# Designing a nanobody against a sunflower S-protein homolog

The target, an S-protein homolog from Helianthus annuus: MKILFFLLYYLAITGDASPIPSLIADASSASSQMSDSTEKVCLWTYWSVYIINMIPDPIVVHPQSADDDLGNRRLTFGNHTDWNFCLHAFLKTLYYAHFYWKSKTAFFDVYTYHLGESYCKDGDEFFKQQRCYWIITQDGFYLTKNPNKFLIGATKLHIWS

The starting nanobody: QVQLVESGGGLVQPGGSLRLSCVDSRSISSAIRMNWYRQAPGKERELVAALFSNGKTMYADSVKGRFTISRDNAKNTVYLQMRDLKPEDTAVYYCNLLLRDPWEDDPWGQGTQVTVSS

Structure prediction before any mutation:
């Protein structure tokens, strides 16, 4: 089955910045896992990181920061995991992740200030929600601000080892 | 213009140990994370180990349990203790700091060669 064709078709039809229906369905579970939603007020730029699996096989992603362990996340084809954070005033926020696909692995930073500014930032508005989208393929790891264009305009930054 | 100097590389037999050092001419306390990367011939540079300023460590799966990253702030030095070395650990090892100030370039060392062969 041409999974890429169905994904591009879905993205084109919906026009959603969150192009996979499972992104919406998973939002409530991610928020309950990571944050006490009653305690966070974002006074500066509000960021989200999305990890989207476009490999026909399941993968496991383990995102973490200096202070938080977001746990292992199993993603079947077309599914995602995401989380939110406020950019710290001194720009210290950093997330990294381990990725597992069959016997292959990858390990790299999924958010830094420089990654956000270079590949993900959309507009100059201070209080606008900003999003980084990682598209995970058999060929490698692509970062984009426009997942509805799939890999068009995306940058390949890492490969499986 | 920060300069990092790596040392401690060399030739070692399989199963052996080495300790790499990285000395910063400034203060490593200005970094949010201290990193060790490696690059084997014909391969891309890969993150091997990192130490956050709060003491949290992280490692690539290929070295977990064998390598330990640490620091000595009084000496402005980051260490990578490598144990049970394998031929696939053969690479040039680079240290790198992620600075708190994103407007500064993150400094890199020149690298130190580690060769594991019988």

The site spans the target's strand residues Q64, Y96, H98, Y100, F107 and D109, along with a loop from S65 to D68 and another carrying K92 and L94. Numbering runs sequentially along each chain, with no antibody scheme.

Every structure and every effect on binding here is computed, not measured. Each round makes a mutation in the running best, initially the starting nanobody.

## CDR2 against the loops and strands

Round 1. The binder's F52 rests against target A66, L94 and Y96. Is the F52M variant predicted to bind less well than the running best?

Result: Yes, less well. No reliable pose emerges, so the new contacts are unknown. A flexible methionine may be a poor substitute for a flat ring.

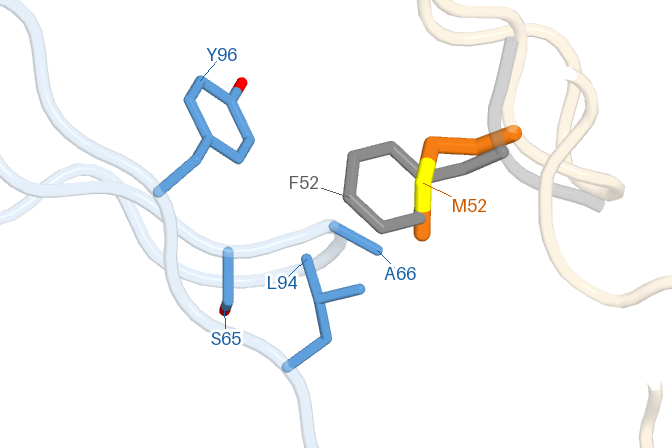
F52M near S65, A66, L94 and Y96, with the old side chain gray, the new one orange and target residues blue. In every panel, a dashed line is a polar contact in that particular model; some don't hold up in repeat predictions, and the text doesn't count them.

Round 2. The binder's K56 hydrogen-bonds to target Q64 and the S65 backbone, and lies against A66. Can K56R be regarded as beneficial for engaging the target?

Result: No, it is predicted to be highly detrimental. The complex cannot be modelled with confidence. Since arginine keeps the charge, its broader tip may be what fits badly.

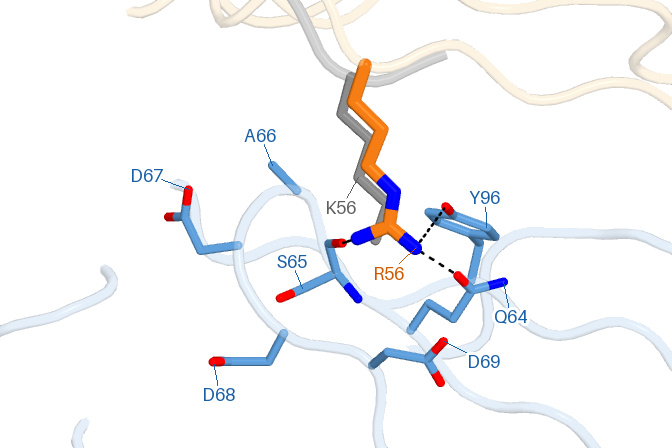
K56R beside target residues Q64 to D69 and Y96.

Round 3. The binder's N54 hydrogen-bonds to target D67 and the A66 backbone. Would N54S make a stronger or a weaker candidate for binding?

Result: Weaker, the prediction suggests. The pose is uncertain, but serine may be too short to reach both partners.

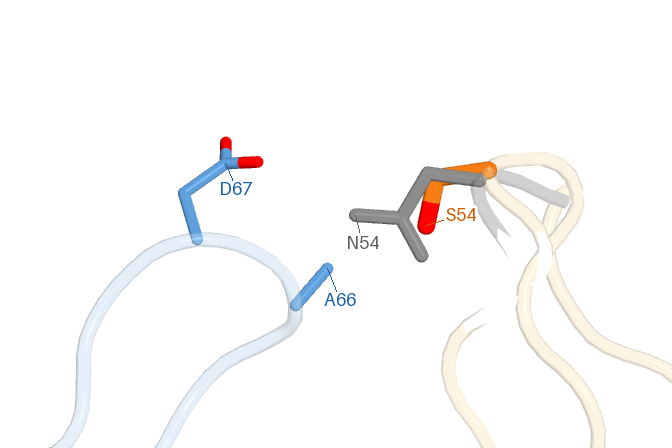
N54S beside target A66 and D67.

Round 4. The binder's M58 lies against target Y96 and F107. Is the M58L variant expected to bind less well than the running best?

Result: Yes, less well. There is no dependable pose to inspect, though leucine's branched, wholly nonpolar end may suit this spot poorly. The starting nanobody remains the running best.

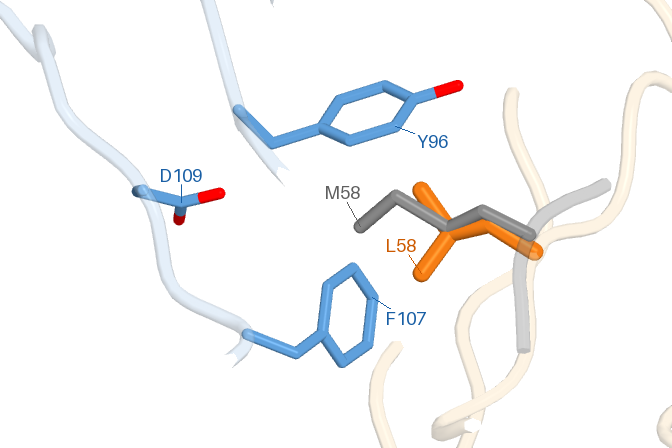
M58L near target Y96, F107 and D109.

## The CDRs and the target's loops

Round 5. P102, in CDR3, touches target L91 and Y113. Can P102R be considered helpful for binding?

Result: No, it is predicted to be inconsequential and is not kept. R102 still touches Y113 and hydrogen-bonds to the target backbone at H88 and F90. Nearby, binder L99 and E104 gain backbone hydrogen bonds to target K92, while binder R100 leaves K92 for L91. These added contacts do not explain the unchanged outcome.

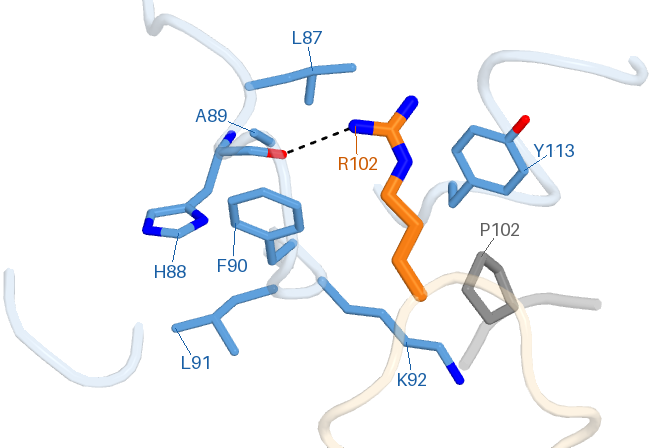
P102R beside target residues L87 to K92 and Y113.

Round 6. N54D puts an acid in place of the binder amide that bonds to target A66 and D67. Would this be a stronger or a weaker candidate?

Result: Far weaker, by prediction, so N54 stays. No trustworthy pose is found. Aspartate lacks a side-chain hydrogen-bond donor and probably repels D67.

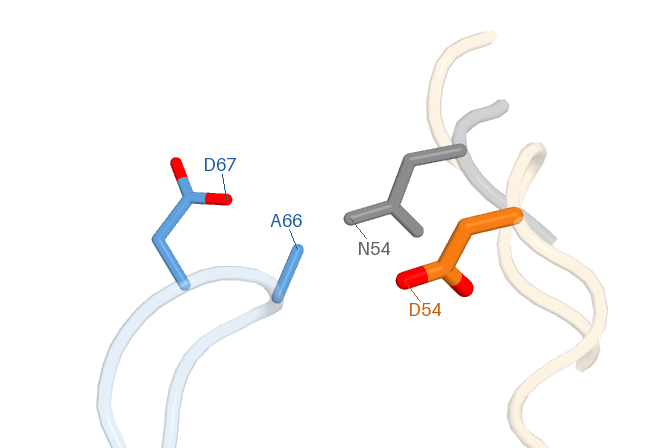
N54D beside target A66 and D67.

Round 7. R100, in CDR3, sits close to target K92, which is also positive. Is the R100E variant predicted to bind less well than the running best?

Result: No, it is predicted to bind better and becomes the running best. E100 settles against K92, and relief of charge repulsion is the likely reason for the gain.

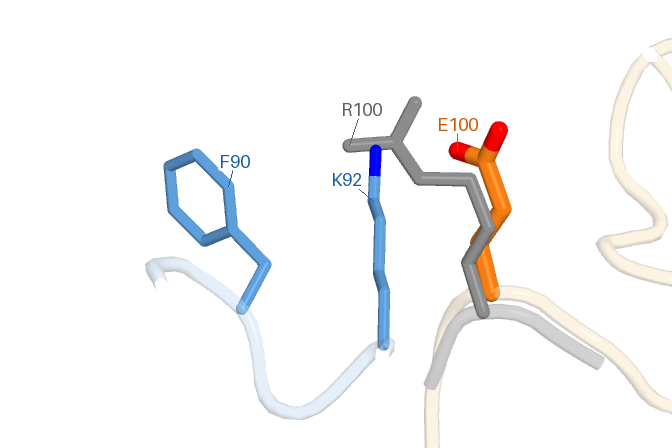
R100E near target F90 and K92.

Round 8. I32, in CDR1, leans on target K92. Can I32Y be regarded as beneficial for engagement?

Result: Yes, it is computed to be beneficial and joins R100E in the running best. Y32 reaches L94 as well as K92, so the ring probably helps by covering more of this loop.

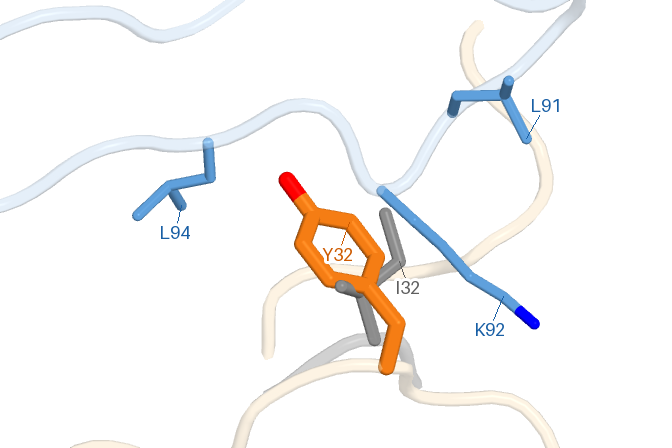
I32Y near target L91, K92 and L94.

Round 9. Y32F removes the hydroxyl from the binder tyrosine that now touches target K92 and L94. Would the variant be a stronger or a weaker candidate?

Result: Neither; it is modelled as equivalent, and Y32 stays. F32 retains only the L94 contact, suggesting that the ring matters more than the hydroxyl.

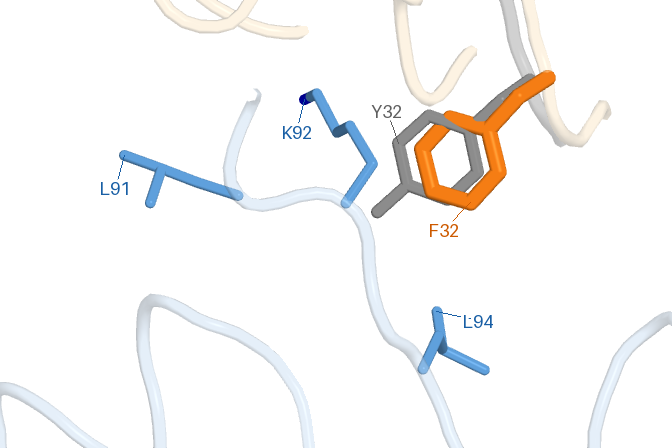
Y32F near target L91, K92 and L94.

Round 10. N54T places threonine where the binder's asparagine bonds to target A66 and D67. Is this variant expected to bind less well than the running best?

Result: Yes, less well, and it is dropped. T54 only grazes those residues. Together with the serine and aspartate results, this suggests a need for asparagine's reach and hydrogen-bond donor.

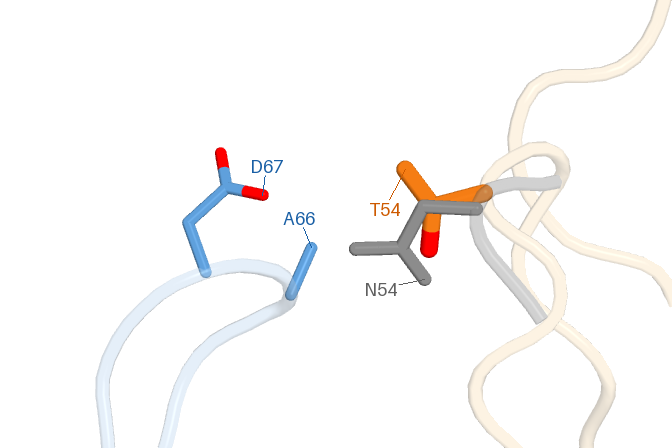
N54T beside target A66 and D67.

## The strand surface and its edges

Round 11. M58D replaces the CDR2 methionine resting on target Y96 and F107 with a short acid. Can it be regarded as beneficial for binding?

Result: Yes, the predicted benefit is large, and it enters the running best. D58 hydrogen-bonds to target Q64, Y96 and H98 while fitting against Y96, H98 and F107. Elsewhere, the binder's L99 backbone gains a hydrogen bond to target K92, and E100 loses the salt bridge it had by then formed with that lysine. The carboxylate probably satisfies polar groups in this aromatic patch that neither methionine nor leucine serves.

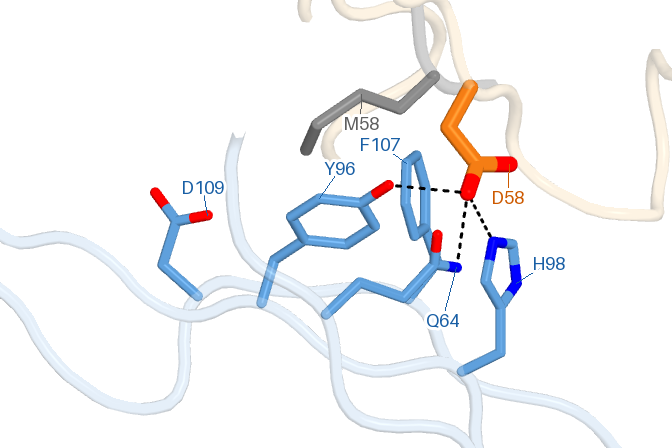
M58D among target Q64, Y96, H98, F107 and D109.

Round 12. Y59, in CDR2, now only brushes target H98 and F107. Would Y59D give a stronger or a weaker candidate?

Result: Neither; the prediction is about the same, and Y59 stays. D59 is just as peripheral, which probably explains why an acid adds nothing here.

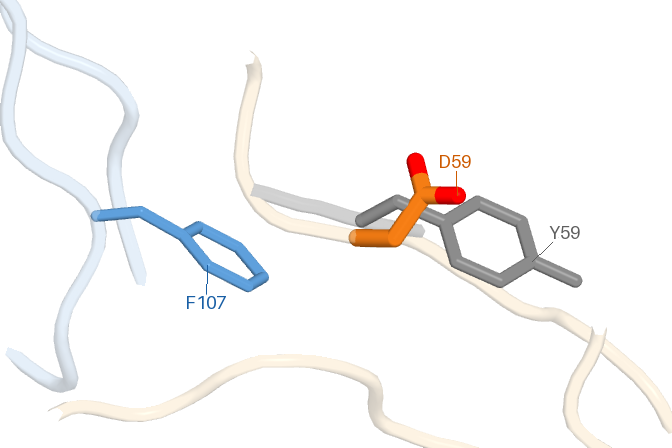
Y59D near target F107.

Round 13. L98, in CDR3, makes marginal contact with target K92 and L94. Is the L98Y variant predicted to bind less well than the running best?

Result: No, about as well, though it is not carried forward. The tyrosine lies against target L94 and hydrogen-bonds to D109. The contacts do not show why this brings no gain.

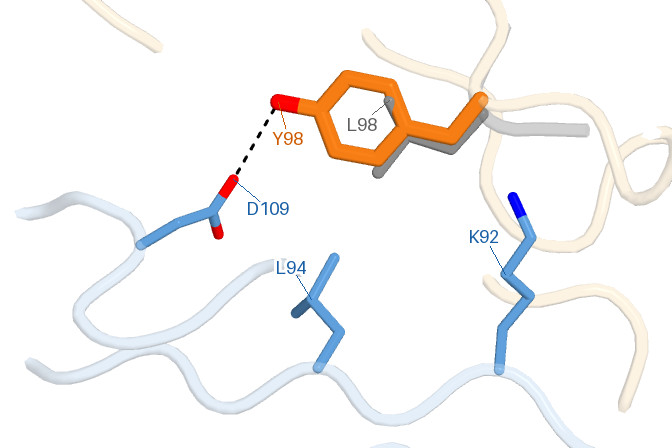
L98Y near target K92, L94 and D109.

Round 14. The binder's F52 currently sits against target A66 and Y96. Can F52Y be considered beneficial for engagement?

Result: No, it is predicted to be highly detrimental, so F52 stays. Y52 touches the same residues and binder P102 gains contact with target L91, which leaves the loss unexplained. One possibility is that the hydroxyl is buried without a partner.

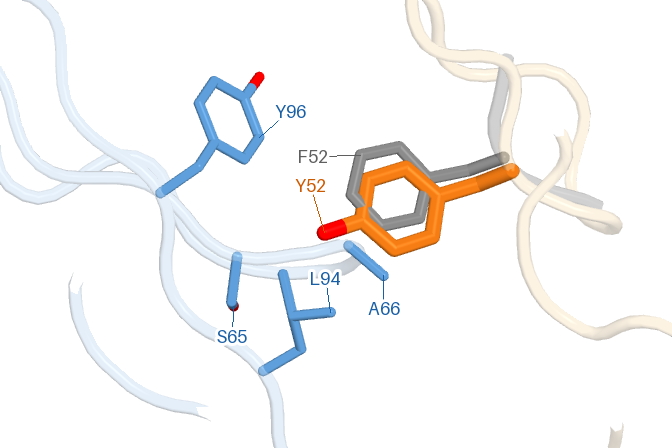
F52Y near target S65, A66, L94 and Y96.

Round 15. Y59K puts a positive charge where the binder's tyrosine skims target H98 and F107. Would the variant be a stronger or a weaker candidate?

Result: Neither; it is computed to be equivalent and is not kept. K59 hardly meets those residues either, suggesting that this side chain contributes little.

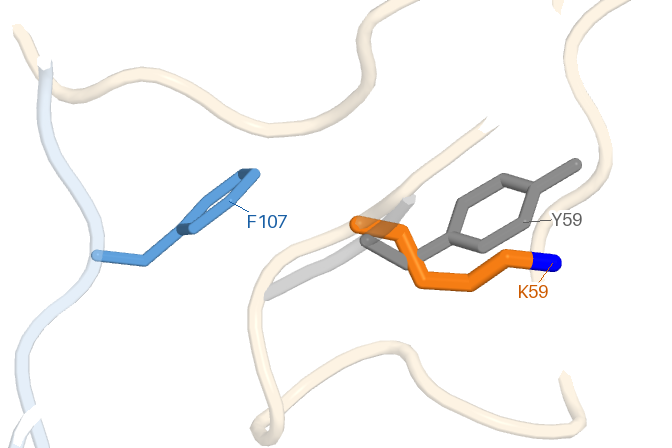
Y59K near target F107.

## The whole interface

The overall best design is I32Y/M58D/R100E. Its interface is modelled with confidence, and it is predicted to bind far better than the starting nanobody.

Its sequence: QVQLVESGGGLVQPGGSLRLSCVDSRSISSAYRMNWYRQAPGKERELVAALFSNGKTDYADSVKGRFTISRDNAKNTVYLQMRDLKPEDTAVYYCNLLLEDPWEDDPWGQGTQVTVSS

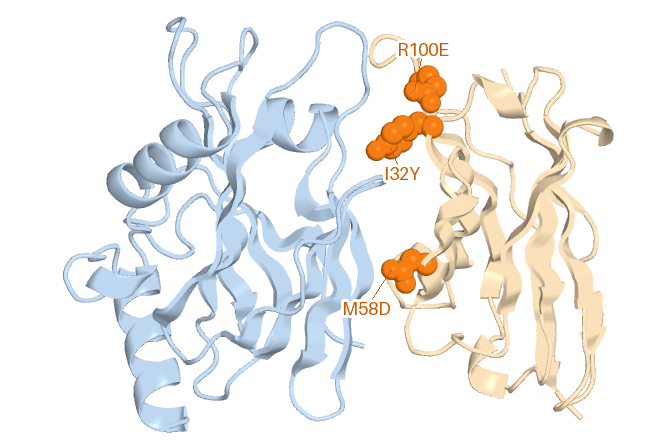
The final complex, with the target pale blue, the binder pale orange and the I32Y/M58D/R100E side chains as orange spheres.

What does this target want from a binder? The predictions favor an interface centered on CDR2. They call for phenylalanine at 52 against target A66 and Y96, asparagine at 54 and lysine at 56 bonding along Q64 to D67, and aspartate at 58 bonding to Q64, Y96 and H98.

Around target K92 and L94, they favor an aromatic ring at binder position 32 and glutamate over arginine at 100. The final model also pairs binder R33 with target D109, D106 with K92, L47 and A60 with F107, and D61 with H98 and Y100, although no mutation tests these contacts.

The predictions argue against methionine or tyrosine at 52, serine, threonine or especially aspartate at 54, arginine at 56 and leucine at 58, conservative as many of these look. The mutations tried at binder positions 59, 98 and 102 are tolerated but offer no expected gain, even when they add contacts.